# Antibody Fv design against a Halocatena DUF192 domain-containing protein

Target sequence: MRIVHESGQVLARDVEVADRTSIFGQHPSVMGRRSIPEAYALAVRFDDQQPRTVRTPLVFMSLDVCWVCDGIVEAMTTLRPLVGHGSAVADTVLEFPAGTLDDNGVTTDDRIELRTPV

Starting Fv, with the heavy (H:) and light (L:) chains each numbered sequentially: VH: QVQLVQSGGEVKKPGASVKVSCKASGYTTTLRIVSWVRQAPGQGLEWMGWINAVYSETKYAQKVQGRVSMTIDTHTSTANMELRSLRSDDTAVYYCAKDNPYPQGGQIHAAISVWGQGTTVTVSS VL: DVVMTQSPLSLPVTLGQPASISCRSSQSLLYDDGTNYLSWFQQRPGQSPRRLIYKASKRQSGVPDRFSGSGSGTDFTLKISRVEAEDVGVYYCMQNFQAPHTFGGGTKVEIK

In silico complex, binder last:
């Protein structure tokens, strides 16, 4: 699975998909780590569009976070380690290594797509 | 791409009201925060206010407070601004603009990213 | 209200030369998260504004890399490294640190 920006740039090639956040507003896969690979993303997918809070408990690196509604970037930010939090309406929350969004020129209202391999 | 398409220009007399509509098109996006900005002929940009549909909240610039109403119909992705008791100094191009929420510290810091094409309102006797 | 002051008001430039526009706020736009809530907009003649820069230094998607923003707190700068004919227009800074959001008075860039 890949995350692809409307420019054709690939934002992530190693995508872990989760169907809910669990522990205190974060998924365990990014907890207890000091880094995540450049090509990695966590995609948390929900059934509806509601405010979605992301926190960084036990996350020891900055994360780029993207709140997505119907494939369109609603909000984005970089969360600080440990004490970061952010919330926006989303049906999908994407978490990347810090710098991913800026390095690829991603901004709000851009289209982002989760593509399965052929 | 998200596009904001505004209603056509209008000529009004002092004391009348005007309603400017703003519809999102292209990629379907839910309008949650819309700002309104106006520009008098030969002048700079003046923020009029915003509406936050998530919490049904409005904030208006003091100069237009009491004369302006802003609404969003999220089903039709259409924002409306009504300015009442028009004066000649209300002659301007009126822009709608989509604000995007900032995830930290609430939605006050949303930045204007997409602008409508503008609607010319002329108030003359 | 936060007062935004731009200088210069008029900026005639030679094609291919750099241009620099200053924006000063009456209070700090630096928030507790380390972000400066300042945007730059370009308005070409007869067109609606478009965003060039947000968060003081972040370039909007599709904006050429000859545009750059810098600064923090109360002093901000927009630079055009090599002015092109299409860069003619009025440039506005705007603070989105607090409501009401407020604009600078504008800087008219023109080719001399």
């Amino acid at each position: 699975m890949r995350i692809v920006h409307e420019s054709g740039q690939v934002l992530a090639r190693d995508v872990e998909v989760a169907d809910r956040t669990s522990i205190f507003g974060q998924h365990p896969s990014v907890m207890g780590r000091r880094s995540i690979p450049e090509a990695y993303a966590l995609a948390v997918r929900f059934d509806d569009q509601q405010p979605r809070t992301v926190r960084t408990p036990l996350v020891f690196m900055s994360l780029d976070v993207c709140w997505v509604c119907d494939g369109i970037v609603e909000a984005m930010t970089t969360l600080r380690p440990l004490v970061g939090h952010g919330s926006a309406v989303a049906d999908t929350v994407l978490e990347f290594p810090a710098g991913t969004l800026d390095d690829n020129g991603v901004t709000t209202d851009d289209r982002i797509e989760l593509r399965t391999p052929v | 791409q998200v596009q904001l398409v505004q209603s056509g220009g209008e000529v009004k007399k002092p004391g009348a009201s005007v309603k400017v509509s703003c519809k999102a098109s292209g990629y379907t996006t839910t309008l949650r925060i819309v700002s309104w900005v106006r520009q008098a002929p030969g002048q700079g940009l003046e923020w009029m206010g915003w509406i936050n549909a998530v919490y049904s909240e409005t904030k208006y610039a003091q100069k237009v407070q009491g004369r302006v109403s802003m609404t969003i119909d999220t089903h039709t992705s259409t924002a409306n601004m009504e300015l009442r008791s028009l004066r000649s100094d209300d002659t301007a191009v009126y822009y709608c603009a989509k604000d995007n929420p900032y995830p930290q510290g609430g939605q006050i810091h949303a930045a204007i990213s997409v602008w409508g094409q503008g609607t010319t309102v002329t108030v003359s006797s | 209200d936060v007062v935004m002051t731009q200088s210069p008001l008029s900026l005639p430039v030679t094609l291919g030369q750099p241009a620099s526009i200053s924006c000063r706020s009456s209070q700090s736009l630096l928030y507790d998260d380390g972000t400066n809530y300042l945007s730059w907009f370009q308005q070409r003649p007869g067109q609606s504004p478009r965003r060039l820069i947000y968060k003081a230094s972040k370039r909007q998607s599709g904006v050429p890399d000859r545009f750059s923003g810098s600064g923090s707190g109360t002093d901000f700068t927009l630079k055009i490294s090599r002015v092109e004919a299409e860069d003619v227009g009025v440039y506005y800074c705007m603070q989105n640190f607090q409501a009401p959001h407020t604009f600078g008075g504008g800087t008219k860039v023109e080719i001399k």

All structures and binding outcomes here are predictions from a model, and none has been measured in an assay.

## Round 1: H:K98Y + L:Q60A

H:K98Y + L:Q60A gives a large predicted loss against the starting design. H:K98, in CDR-H3, forms a salt bridge with target D109, while L:Q60, in CDR-L2, only grazes target T107. The variant cannot be placed reliably on the target, so its contacts are unknown. Tyrosine has no positive charge to offer the aspartate, which makes the heavy-chain mutation the likelier cause. The starting design remains the parent sequence.

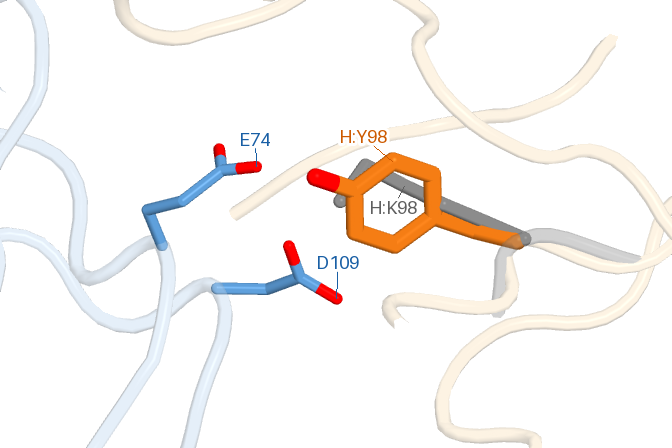
H:K98Y near target E74 and D109, laid onto the earlier pose, with the old side chain gray, the new one orange and target residues blue. These views use one predicted model apiece and draw its polar contacts as dashes; the discussion ignores those that don't recur across predictions.

## Round 2: H:T28V + H:Y102K

H:T28V + H:Y102K is predicted to be harmful. In the parent, H:T28 in CDR-H1 has no consistent target contact, and H:Y102 in CDR-H3 just brushes target T77. One mutation swaps a hydroxyl for a methyl group, and the other replaces an aromatic ring with a flexible, charged chain. The model finds no dependable pose, and such faint original contacts do not explain why. Neither mutation is kept.

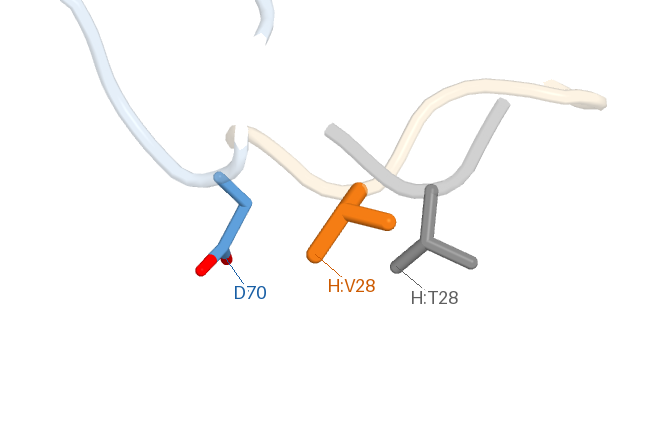
H:T28V, shown with target D70.

## Round 3: H:T29P + L:Q60H

H:T29P + L:Q60H brings a predicted gain. H:T29 in CDR-H1 lightly touches target I72, as L:Q60 does target T107, and neither replacement holds a steady contact. The contacts therefore do not account for the gain. Proline restricts the backbone and might help set the shape of CDR-H1, but its effect cannot be separated from the histidine's. Both mutations enter the parent sequence.

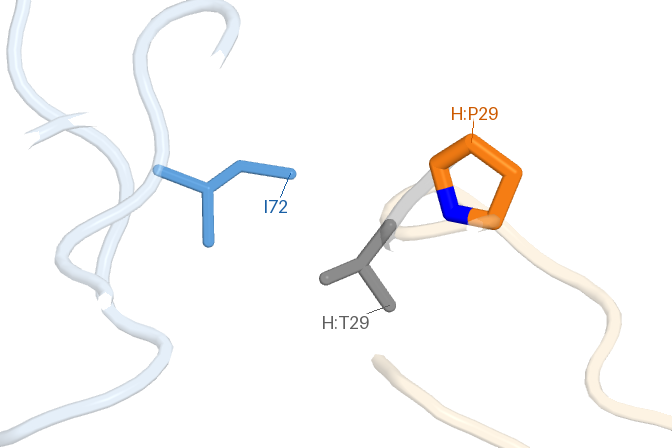
H:T29P, shown with target I72.

## Round 4: H:P103N + L:S61N

H:P103N + L:S61N results in a predicted loss. H:P103 in CDR-H3 rests against target strand residues W67, A75, T77 and G86, and shares a backbone hydrogen bond with target S87. Asparagine keeps that bond but gives up the packing, and neighboring H:Q104 leaves target L79. In CDR-L2, L:N61 hydrogen-bonds to target E6, whereas the serine skims target T107 and D110.

Other contacts appear: H:N100 bonds to the target E74 backbone, H:G105 bonds through its backbone to target H85, and H:Y102 meets target A75. These apparently fail to compensate, perhaps because a compact, nonpolar ring suits the patch by target W67 better than an amide does. The parent is unchanged.

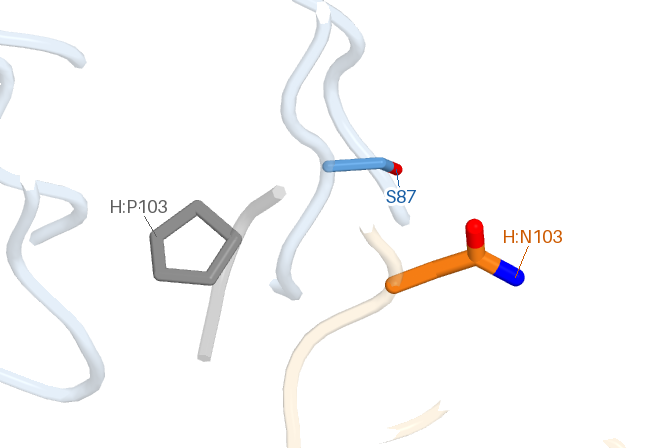
H:P103N beside target S87, with the old binder laid onto the new pose.

## Round 5: H:K98Y + L:K55E

H:K98Y + L:K55E is predicted to be very harmful. The tyrosine again removes the charge that pairs with target D109, while the CDR-L2 mutation reverses a charge at the edge of target M76. No reliable pose emerges. A large loss with a different partner mutation strengthens the inference that H:K98 matters, although L:K55E may contribute. Both are discarded.

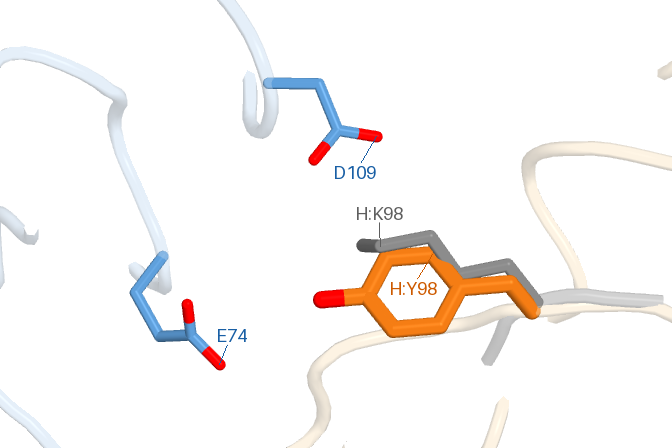
H:K98Y near target E74 and D109, laid onto the earlier pose.

## Round 6: H:T28V + L:Y54F

A predicted loss follows from H:T28V + L:Y54F. In this parent, H:T28 grazes target I72 and framework residue L:Y54 grazes target T107, and their replacements do the same. Each mutation removes a hydroxyl, but neither hydroxyl has a modelled hydrogen bond to the target, so the contacts leave the loss unexplained. The parent stays as it is.

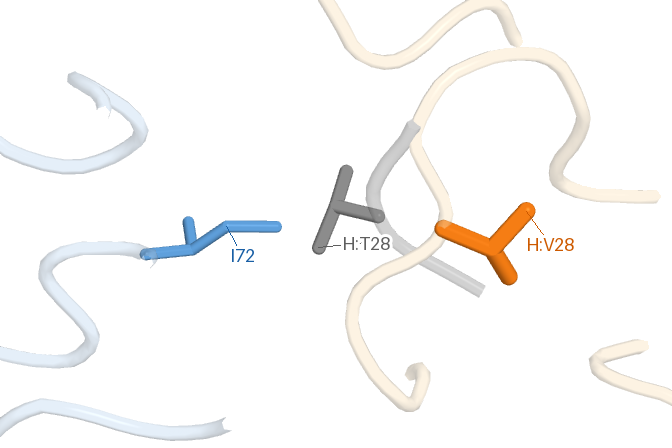
H:T28V, shown with target I72.

## Round 7: H:A110Y + L:Y54N

H:A110Y + L:Y54N is predicted to be helpful. H:110, in CDR-H3, makes no steady target contact as either alanine or tyrosine, and L:N54 gives up the slight touch on target T107.

The new contacts lie elsewhere in CDR-H3. H:N100 hydrogen-bonds to the target E74 backbone, H:P101 lies against that same residue, and H:Q107 meets target S87, while H:Q104 loses target L79. This suggests an indirect effect on how the loop sits, from either mutation or both. The pair is carried forward.

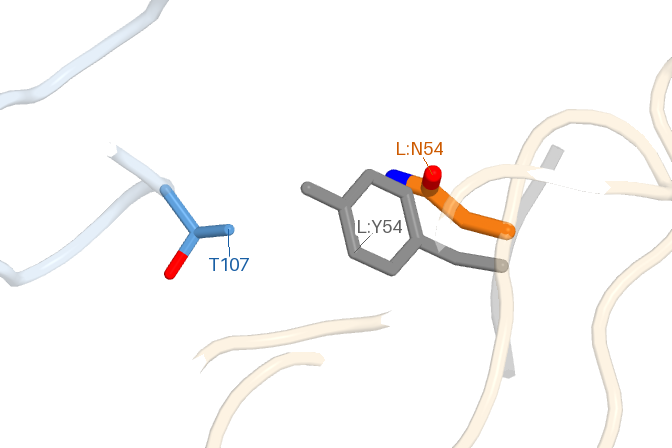
L:Y54N, shown with target T107.

## Round 8: H:R32E + L:Y37L

H:R32E + L:Y37L produces a large predicted loss. H:R32 in CDR-H1 hydrogen-bonds to target Q49, forms a salt bridge with target E74 and leans on target V89. L:Y37 in CDR-L1 has no lasting target contact. The variant has no trustworthy pose, plausibly because glutamate puts a negative charge beside target E74 and turns attraction into repulsion. Neither mutation is retained.

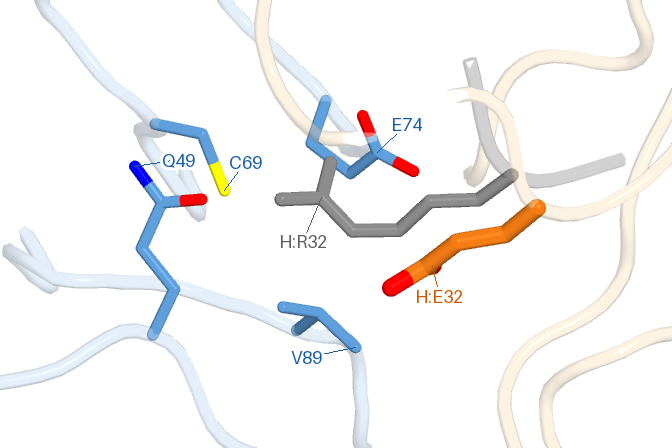
H:R32E among target Q49, C69, E74 and V89, laid onto the earlier pose.

## Round 9: H:K98R + H:P101K

The predicted loss from H:K98R + H:P101K is large. In the parent, H:K98 pairs with target D109 and H:P101 sits against target E74, but the variant cannot be positioned with confidence. Arginine keeps the positive charge, and a lysine near target E74 looks attractive on paper. The bulkier arginine may fit poorly, or CDR-H3 may need the proline's rigidity, and this round cannot tell which. Both mutations are dropped.

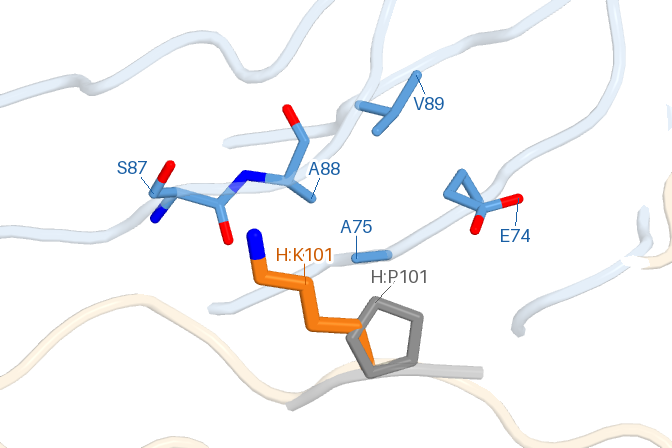
H:P101K near target E74, A75 and V89, laid onto the earlier pose.

## Round 10: L:Y37F + L:N54Y

L:Y37F + L:N54Y yields a predicted gain. L:37 still has no steady target contact, and the restored L:Y54 only brushes target M76 and T107.

The heavy chain settles differently. Framework residue H:V2 now packs against target D109 and H:Y102 against target M76. H:P101 moves from target E74 to A75, and H:P103 stops packing against target M76 and T77. The benefit may lie in this reseating. Since helpful pairs have both removed and restored L:Y54, that residue cannot be credited alone. This variant becomes the parent sequence.

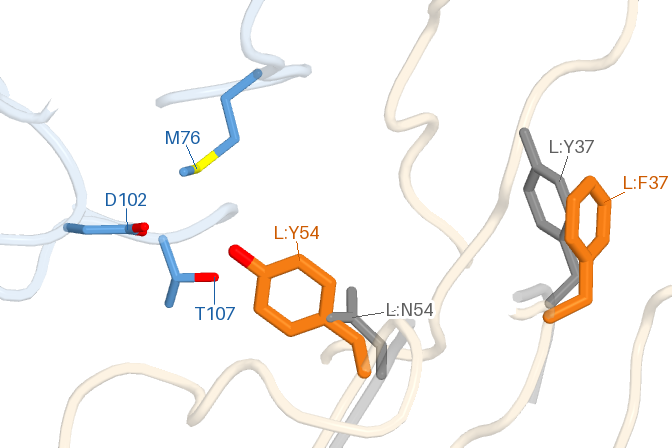
L:N54Y and L:Y37F, shown with target M76, D102 and T107.

## Round 11: H:R32K + H:S113N

H:R32K + H:S113N is predicted to be strongly harmful. Lysine preserves the salt bridge with target E74 but loses arginine's contacts with target Q49 and V89. In CDR-H3, H:S113 hydrogen-bonds to target D109, whereas the larger asparagine merely skims target T107.

H:Q104 gains a bond to the target T78 backbone, but H:V2 leaves target D109, H:N100 loses its bond to the target E74 backbone, and H:Y102 loses its bond to target T107. Arginine's reach and broad guanidinium group probably matter as well as its charge, though losing the serine could also be responsible. The parent is retained.

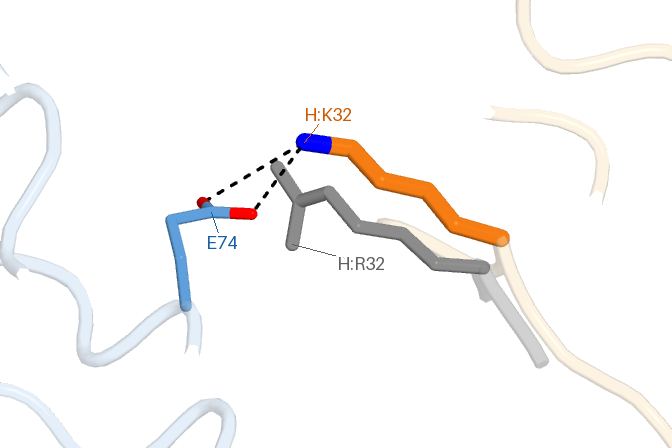
H:R32K beside target E74, with the old binder laid onto the new pose.

## Round 12: H:Y110A + L:H60Q

H:Y110A + L:H60Q, which restores two starting residues, gives a predicted loss. In this parent L:H60 hydrogen-bonds to target T107, which glutamine only grazes. H:110 has no steady contact either way.

CDR-H3 also shifts. H:N100 trades its bond to the target E74 backbone for one to target T108, and H:P103 gains packing on target T77 and a backbone bond with target S87. Meanwhile H:P101 leaves target A75 and H:Y102 leaves target M76. The histidine's bond, indirect loop support from H:Y110, or both may explain the difference. Both residues stay in the parent.

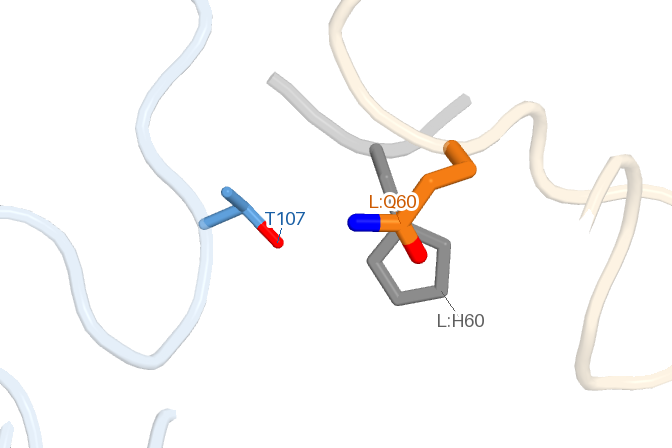
L:H60Q, shown with target T107.

## Round 13: H:G105F + L:S61R

H:G105F + L:S61R leads to a large predicted loss. In CDR-H3, phenylalanine keeps the glycine's backbone hydrogen bond with target H85. L:S61 nestles against target T107 and hydrogen-bonds to target D110. Arginine instead forms a salt bridge with target D110 and bonds to target H5 and the target G105 backbone.

H:Y27 also gains a bond to the target D70 backbone, but H:Y102 loses its hydrogen bonds to target T107 and T108 and its packing on the latter. The added bulk may push the binder out of a better fit, which new polar contacts do not repay. Neither mutation is kept.

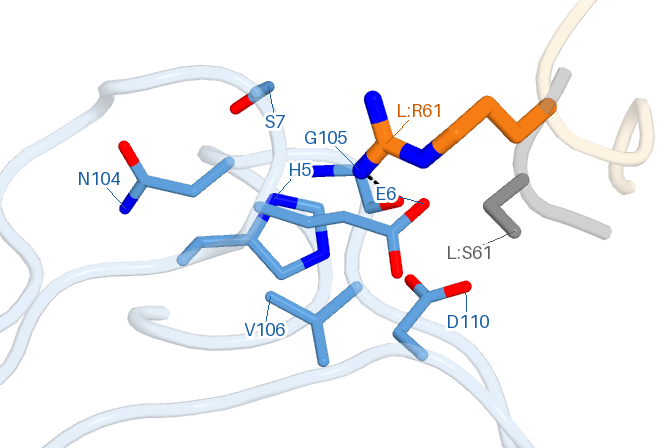
L:S61R among target residues including H5, G105 and D110.

## Round 14: H:Y102T + L:S61L

H:Y102T + L:S61L is predicted to be very harmful. H:Y102 packs against target M76 and T108 and hydrogen-bonds to target T107 and T108. Threonine also has a hydroxyl but seems too short, only brushing target M76 and T77. L:L61 cannot make the serine's hydrogen bond to target D110, and it loses the packing on target T107.

H:V2 and H:S113 also let go of target D109, and H:N100 of the target E74 backbone. Both mutations remove direct contacts, so both may contribute. The parent is unchanged.

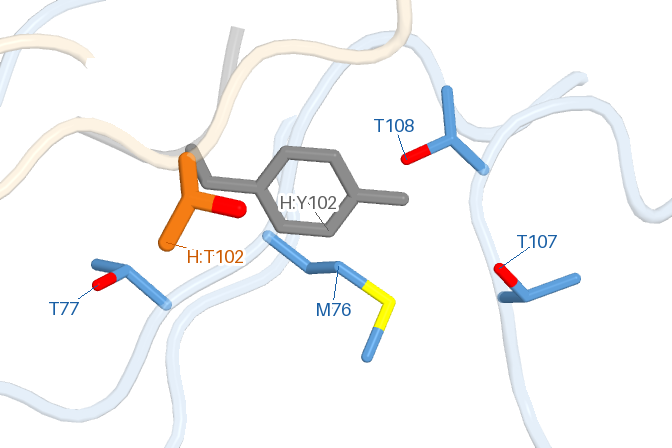
H:Y102T, shown with target M76, T77, T107 and T108.

## Round 15: H:N100R + H:G105L

With H:N100R + H:G105L, the predicted loss is large. H:N100 links the target E74 backbone to target D109 through hydrogen bonds while resting on target T108. Arginine keeps that packing, bonds to target T108 and forms a salt bridge with target D109, but loses the link to target E74. H:L105 has no steady contact, so the backbone bond with target H85 disappears.

H:P103 gains contacts with target T77 and S87, but H:Y102 loses target M76 and T107, and H:V2 loses target D109. Larger side chains probably disturb the fit of CDR-H3 by more than the salt bridge is worth. Both mutations are discarded.

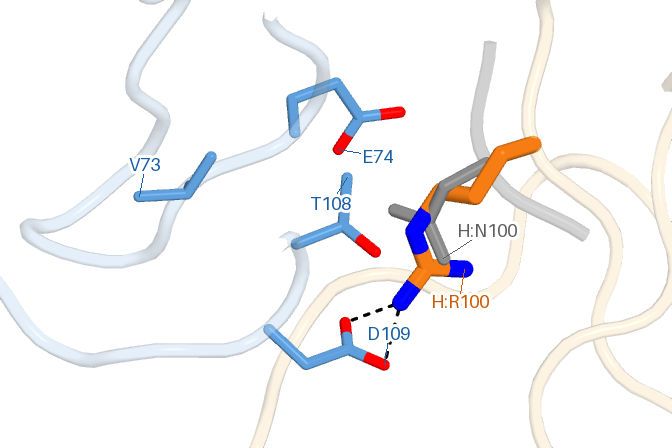
H:N100R, shown with target V73, E74, T108 and D109.

## The resulting design

The best design is the parent sequence from round 10: VH: QVQLVQSGGEVKKPGASVKVSCKASGYTPTLRIVSWVRQAPGQGLEWMGWINAVYSETKYAQKVQGRVSMTIDTHTSTANMELRSLRSDDTAVYYCAKDNPYPQGGQIHYAISVWGQGTTVTVSS VL: DVVMTQSPLSLPVTLGQPASISCRSSQSLLYDDGTNFLSWFQQRPGQSPRRLIYKASKRHSGVPDRFSGSGSGTDFTLKISRVEAEDVGVYYCMQNFQAPHTFGGGTKVEIK

It carries H:T29P + H:A110Y + L:Y37F + L:Q60H, with L:Y54 back to its starting identity. It shows a large predicted gain over the starting design, and its interface is modelled with confidence. Among the mutated residues, only L:H60 makes a steady target contact, so much of the gain may be indirect.

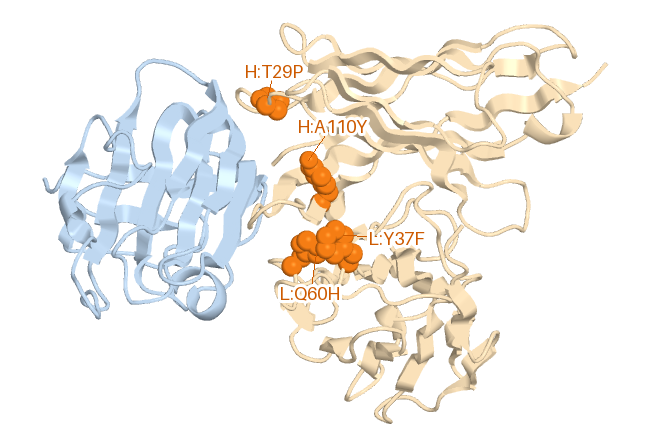
The final complex, with the target pale blue, the binder pale orange and side chains that differ from the start as orange spheres.

## What this target wants from a binder

The predictions favor positive charges opposite the target's acidic residues: H:R32 at target E74, H:K98 at target D109 and L:K58 at target D102. Side-chain shape also seems to matter, particularly the arginine that reaches target Q49 and V89.

Along the target's strands, they favor a compact CDR-H3. H:P101 and H:P103 supply nonpolar rings around target A75 and W67, H:Q104 bonds to target T77, and H:G105 pairs with the target H85 backbone.

Around target T107 to D110, they favor well-placed hydrogen-bonding groups. These include the small polar H:N100, H:S113 and L:S61, along with L:H60 and framework L:R51. H:Y102 adds a ring for target M76 and a hydroxyl for the neighboring threonines.

The predictions argue against removing or reversing the paired charges, replacing the CDR-H3 prolines, shortening H:Y102, or adding bulk at H:100, H:105, H:113 or L:61. Every mutation is tested in a pair, so these preferences remain inferences. A new salt bridge is no guarantee of a predicted gain when existing contacts are lost with it.